# A nanobody against a Desulfurococcaceae nucleotidyltransferase domain protein

The binder covered a mostly helical surface of a nucleotidyltransferase domain-containing protein from Desulfurococcaceae. Nonpolar side chains lay there among acidic residues and lysines, next to a loop and a short strand. The effects on binding described here were estimated from computed structures, and neither has been tested experimentally.

Target sequence: MEKLELLKRWREFSLIVAKAAKEILRDSLKAVYVVGSIAEGKATVYSDIDIAIVVNSIELKNIDVAIDIKLKAEELGLPINTPLDIKIITEDEFRKYLGKIYRKAIEIQIDGKQQLSEHL

Starting nanobody (VHH, 126 residues): QVQLVESGGGLVQPGGSLRLSCAASGSIFGSSSMGWYRQAPGKQRELVAHIYRIGTTDYADSVKGRFTISRDNAKNTVYLQMNSLKPEDTAVYYCNERRALASGGSANFNGTYTSWGQGTQVTVSS

The predicted pose of the binder on its target:
Amino acid sequence: MEKLELLKRWREFSLIVAKAAKEILRDSLKAVYVVGSIAEGKATVYSDIDIAIVVNSIELKNIDVAIDIKLKAEELGLPINTPLDIKIITEDEFRKYLGKIYRKAIEIQIDGKQQLSEHL
Amino acid sequence: QVQLVESGGGLVQPGGSLRLSCAASGSIFGSSSMGWYRQAPGKQRELVAHIYRIGTTDYADSVKGRFTISRDNAKNTVYLQMNSLKPEDTAVYYCNERRALASGGSANFNGTYTSWGQGTQVTVSS
Repeated sequence: MEKLELLKRWREFSLIVAKAAKEILRDSLKAVYVVGSIAEGKATVYSDIDIAIVVNSIELKNIDVAIDIKLKAEELGLPINTPLDIKIITEDEFRKYLGKIYRKAIEIQIDGKQQLSEHL
Repeated sequence: QVQLVESGGGLVQPGGSLRLSCAASGSIFGSSSMGWYRQAPGKQRELVAHIYRIGTTDYADSVKGRFTISRDNAKNTVYLQMNSLKPEDTAVYYCNERRALASGGSANFNGTYTSWGQGTQVTVSS
């Protein structure tokens, strides 16, 4: 699948990643956001799907959490070559970043197929 | 290069127990997710159990409460404890290892490698 075709489907893929994050982190997951150029409406063929995974504990800020989420997302149907960038952050960090390096953020809601929502 | 060697399969009566082992060799066991899959004759390979790097486990509904996946990082080994075995558990059981490639300081992923063991036969027969 060509990178541009993958980027066009960013909403679908970010939902898969959010579901994976919920299954890996359970109650430790606070929120999932798409950030960066996609959220700002400035994506190019060189862009990644930038996802911020907001967690309730600083101990969960590690590469192993991001790896587990990516691998679980692939089990749920994410193409293995999806141009994906996962960052694990705390709620305090997200608030600090919003309006600065995260100029826009699109929250991905997980509540079944019929309750998807996006805002900001 | 990761090599996966399964052991512990065999013939067992219904209600019996078996413990499968999968020894991983190579440089990356602690940085990967491990799973057990099974394939019965004429069926597609299906997930049985999975253990993620941070310790989260998943089980197929058909084995919940009967099977337990665990890992021993000191031995580079993942285990599947199978209790209360039933004839429908008869299959070849495969160990699976998946690694995500990351670049840079954040989890900017470039792909995934998947490795499979050769399989071990489990037969549950009265």

Numbering is sequential along each chain and follows no antibody scheme. Each variant was built on the best design so far, called the working design, and compared with it.

## 1. Y52N+R98K

The predicted effect of Y52N+R98K on affinity was strongly detrimental. Tyr52 in CDR2 had rested against target Ile24, Asp68 and Lys72 and hydrogen-bonded to Glu75. Arg98 in CDR3 had lain against target Leu71, hydrogen-bonded to its backbone and formed a salt bridge with Glu75. The variant could not be placed reliably on the target. The shorter asparagine and the missing guanidinium group may both have mattered.

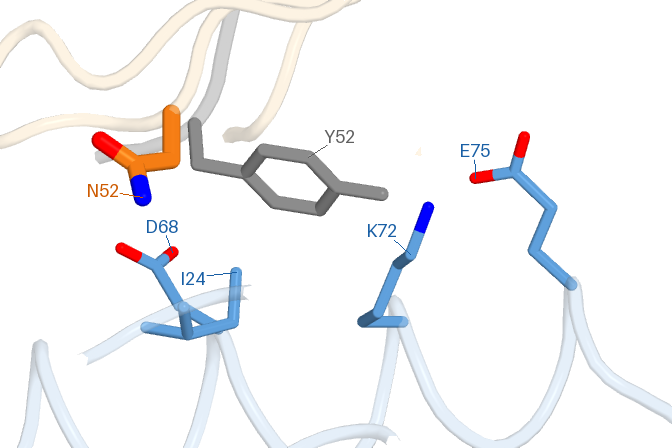
Y52N overlaid on the earlier pose near target Ile24, Asp68, Lys72 and Glu75, with the old side chain gray, the new one orange and target residues blue. Throughout, dashed lines are the polar contacts of just the one model drawn; the text follows the consensus of the predictions, so the two can differ.

## 2. T57S+R98P

After T57S+R98P, the binder showed a large computed loss in affinity. Thr57 in CDR2 had only grazed target Arg26, so removing the arginine's bonds to target Leu71 and Glu75 seemed the likelier cause. Proline could also have distorted CDR3, but no dependable bound model emerged.

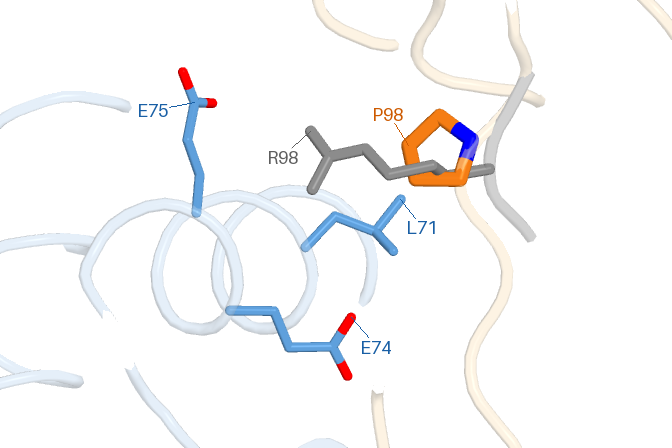
R98P overlaid on the earlier pose, with target Leu71, Glu74 and Glu75.

## 3. S106A

The binder with S106A roughly matched the working design in predicted affinity and was not adopted. Ser106 in CDR3 had hydrogen-bonded to target Asp85, whereas alanine merely brushed Ile63. That bond apparently contributed little.

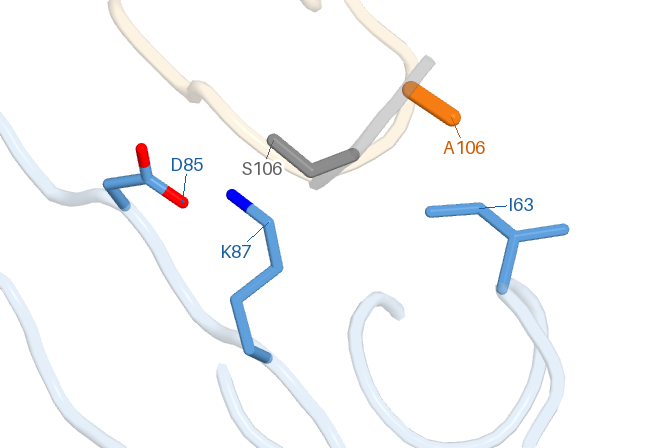
S106A with target Ile63, Asp85 and Lys87.

## 4. R98I+R99D

After R98I+R99D, the binder was expected to bind far more loosely, and its position on the target became uncertain. Isoleucine could not reproduce the salt bridge from Arg98 to target Glu75, while Arg99 had only skimmed target Leu71. Removing two positive charges from CDR3 and adding a negative one probably suited this acidic surface poorly.

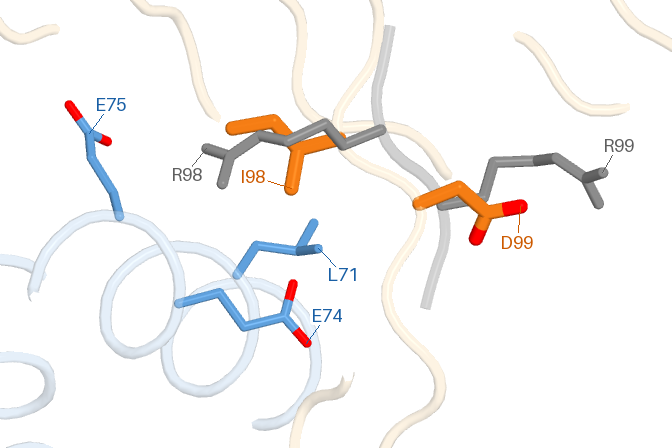
R98I+R99D overlaid on the earlier pose, with target Leu71, Glu74 and Glu75.

## 5. I54W+F109I

When I54W+F109I was introduced, modeled binding weakened sharply. Ile54 in CDR2 had nestled among target Ile24, Asp64, Val65 and Asp68. Phe109 in CDR3 had packed against target Ala66, Ile67, Lys70 and Ile86, pairing its backbone with Leu84. No convincing bound arrangement remained. Tryptophan may have crowded the first site, or isoleucine underfilled the second.

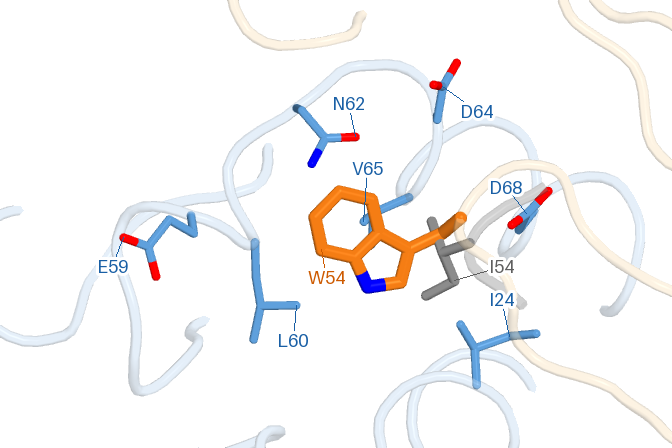
I54W with target residues including Ile24, Asp64, Val65 and Asp68.

## 6. A102M

The A102M variant gained predicted affinity and became the working design. Ala102 in CDR3 had made no lasting contact, but methionine reached target Ile63 and Ile67. Its long, flexible side chain probably helped by burying these nonpolar helix residues. Binder Gly111 also gained a backbone hydrogen bond with target Ile80.

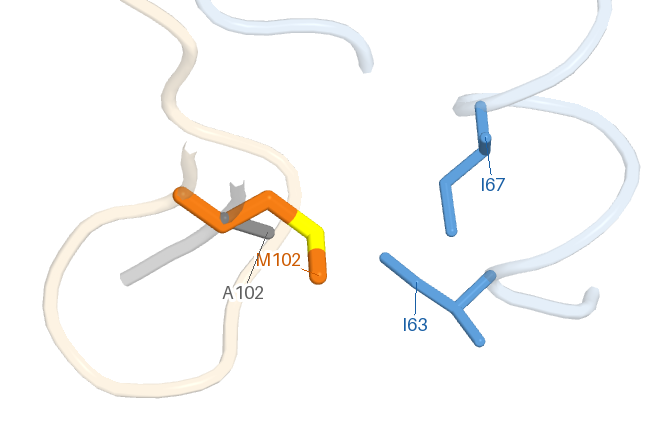
A102M with target Ile63 and Ile67.

## 7. F109L

The computed effect of F109L on affinity was strongly detrimental. Leucine still met target Ala66, Ile67, Lys70 and Ile86, but the backbone bond to Leu84 disappeared. Binder Ala107 lost its backbone bond and packing with target Ile86, and binder Asn108 its hydrogen bond to target Asp48. Although binder Ala100 gained contact with target Ile67, hydrophobicity alone seemed insufficient to hold CDR3 along the strand.

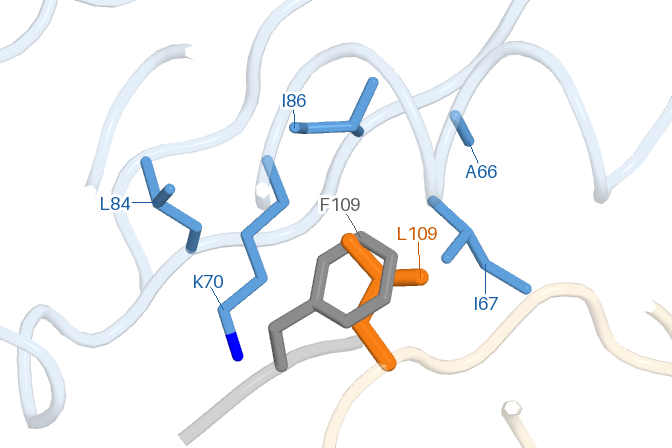
F109L with target Ala66, Ile67, Lys70, Leu84 and Ile86.

## 8. F109I

After F109I, the binder showed a large loss in predicted affinity. Isoleucine gave up the ring's contacts and made only a backbone hydrogen bond to target Lys70, perhaps because its branched shape fitted poorly. Binder Ala107, His50 and Tyr52 lost contacts with target Ile86, Glu75 and Leu71, respectively, though binder Thr112 gained one with Leu71. This replacement could by itself have explained variant 5, leaving the effect of I54W unknown.

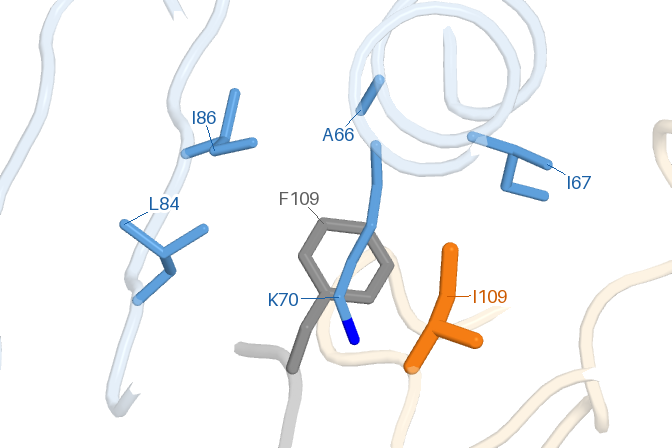
F109I with target Ala66, Ile67, Lys70, Leu84 and Ile86.

## 9. Y52G

The binder with Y52G was predicted to bind far less well than the working design, where Tyr52 spanned target Ile24, Asp68, Leu71 and Lys72. Glycine left no side chain to cover that surface, and no reliable complex was obtained. As with variant 1, loss of the broad aromatic ring was a plausible cause.

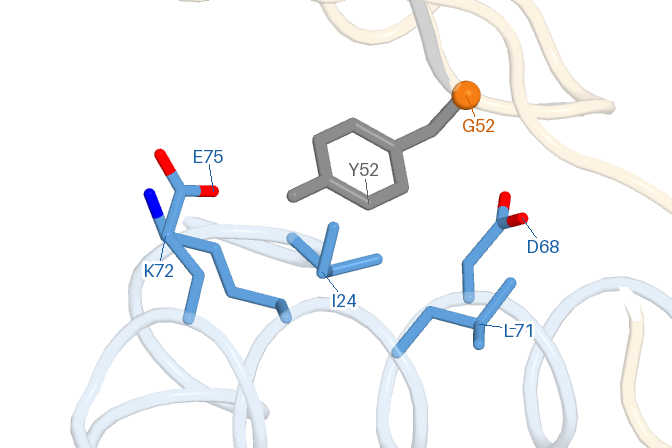
Y52G overlaid on the earlier pose, with target Ile24, Asp68, Leu71, Lys72 and Glu75.

## 10. S106A+F109H

After S106A+F109H, the binder was expected to bind more loosely. Position 106 traded a faint contact with target Ile63 for equally faint ones with Asp85, Ile86 and Lys87. The more polar histidine left the phenylalanine's site and only grazed target Ile80, Asn81 and Thr82. Binder Ile54, Ala107 and Asn108 lost contacts with target Val65, Ile86 and Asp48, respectively. Since S106A had been neutral earlier, F109H was probably responsible.

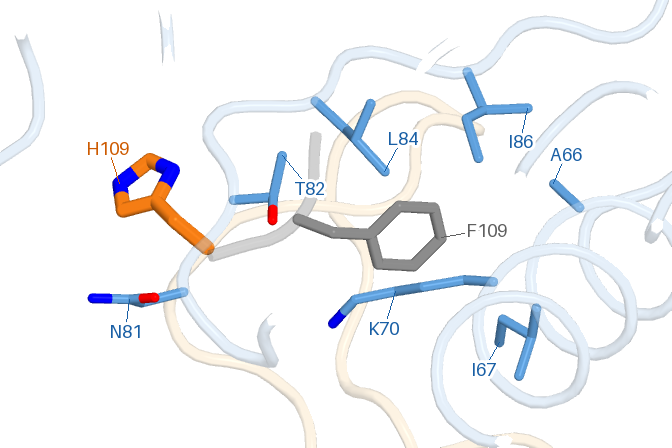
F109H with target Ala66, Ile67, Lys70, Asn81, Thr82, Leu84 and Ile86.

## 11. S31D

When S31D was introduced, modeled binding stayed about the same, and the replacement was not kept. Ser31 in CDR1 had scarcely reached target Ile67, and aspartate made no persistent contact, consistent with a peripheral position. Binder Arg53 gained packing against target Ile67 and Asp68 without evident benefit.

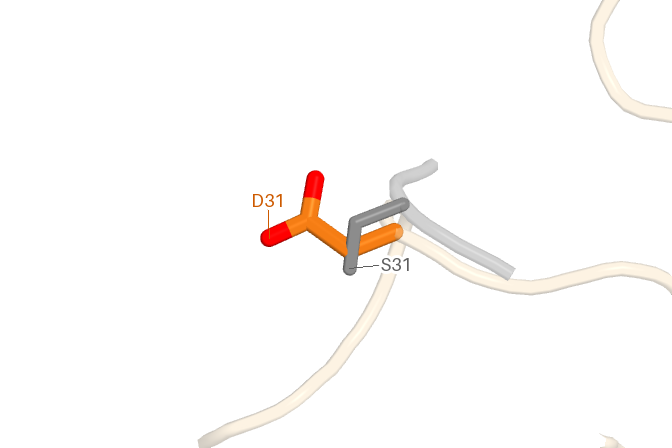
S31D, with no target residue near enough to be drawn.

## 12. H50I+N108R

The H50I+N108R variant gained predicted affinity, and both replacements were carried forward. In CDR2, Ile50 leaned on target Glu75 as histidine had. In CDR3, Asn108 had hydrogen-bonded to target Asp48 and Asp85, whereas arginine lay against Asp85. A positive charge near these acids may have helped, but the contacts did not clearly explain the gain, and neither replacement was tried alone.

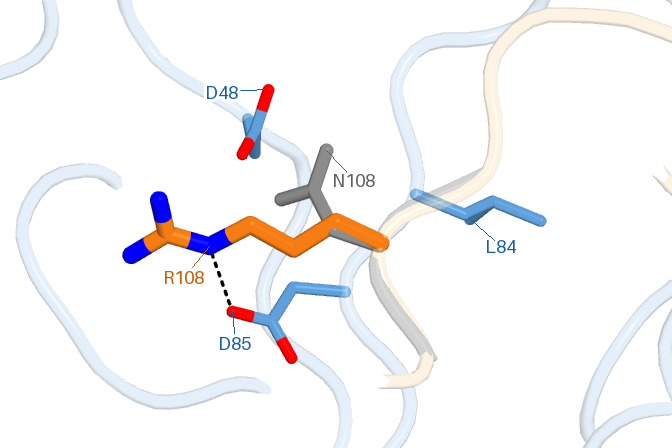
N108R with target Asp48, Leu84 and Asp85.

## 13. S33V

The predicted effect of S33V on affinity was beneficial, and it joined the working design. Ser33 in CDR1 had by then made only glancing contact with target Leu71, while valine packed against it. A small nonpolar side chain presumably complemented the leucine better than a hydroxyl did.

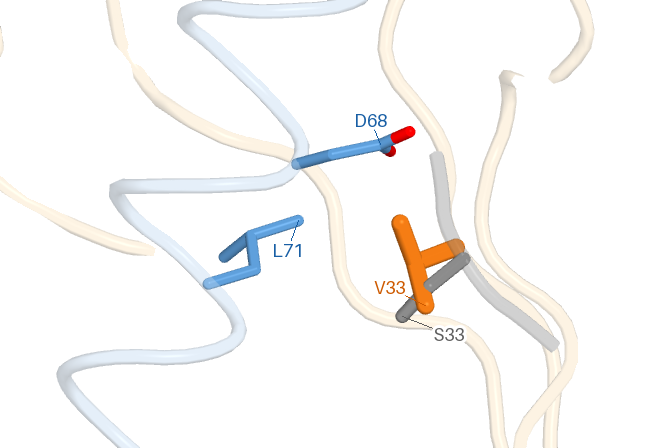
S33V with target Asp68 and Leu71.

## 14. F109W

After F109W, the binder showed a large computed loss in affinity. Tryptophan kept contact with target Ala66, Ile67, Lys70 and Ile86 but lost both packing and backbone pairing with Leu84. Binder Ala107 again lost its backbone bond to target Ile86, and binder Tyr37 and Arg98 each lost a contact with target Glu75. The larger ring probably displaced the loop from the strand.

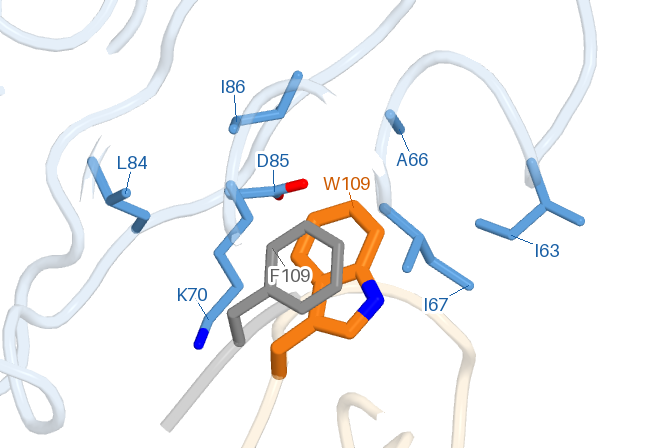
F109W with target residues including Ala66, Ile67, Lys70, Leu84 and Ile86.

## 15. S106G

The binder with S106G roughly matched the working design in predicted affinity and was not retained. Serine and glycine both just brushed target Ile63, again suggesting that little depended on this side chain.

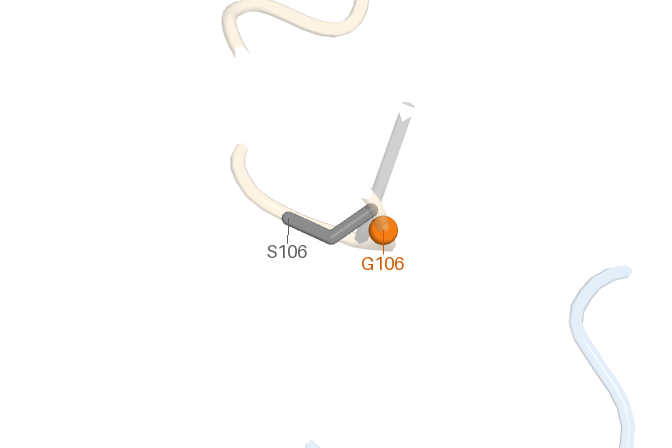
S106G, with no target residue near enough to be drawn.

## The final design

The best design carried S33V+H50I+A102M+N108R. It was predicted to bind far better than the starting nanobody, and its interface was modeled with confidence.

Final sequence: QVQLVESGGGLVQPGGSLRLSCAASGSIFGSSVMGWYRQAPGKQRELVAIIYRIGTTDYADSVKGRFTISRDNAKNTVYLQMNSLKPEDTAVYYCNERRALMSGGSARFNGTYTSWGQGTQVTVSS

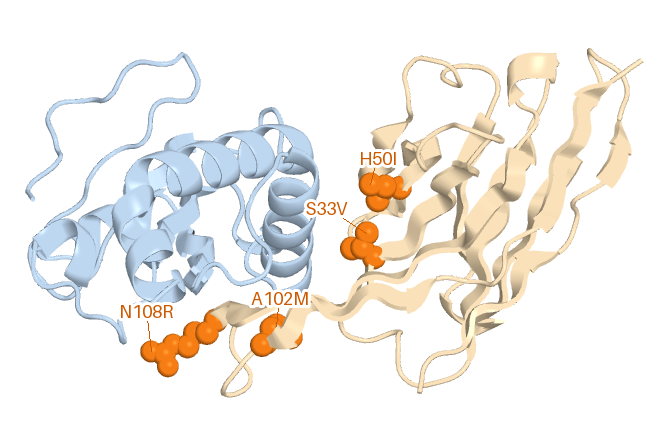
The final complex, with the target pale blue, the binder pale orange and side chains that differ from the start as orange spheres.

## What this target wants from a binder

The predictions favored phenylalanine at binder position 109, set between the target's helix and strand, with the backbones of Ala107 and Phe109 paired to target Ile86 and Leu84. Along the helix, they favored keeping the aromatic Tyr52 and probably Arg98, which was only replaced in combination and ended up salt-bridged to target Glu74 and Glu75.

Predicted gains came from added nonpolar contact: a long methionine at 102 against target Ile63 and Ile67, and a compact valine at 33 against target Leu71. Binder Ile50 and Arg108 were favored as a pair, with the arginine forming salt bridges to target Asp48 and Asp85 in the final model. Binder positions 31 and 106 tolerated the small replacements tried.

The predictions argued against shrinking Tyr52, stripping positive charge from the start of CDR3, or exchanging Phe109 for an aliphatic, more polar or bulkier residue.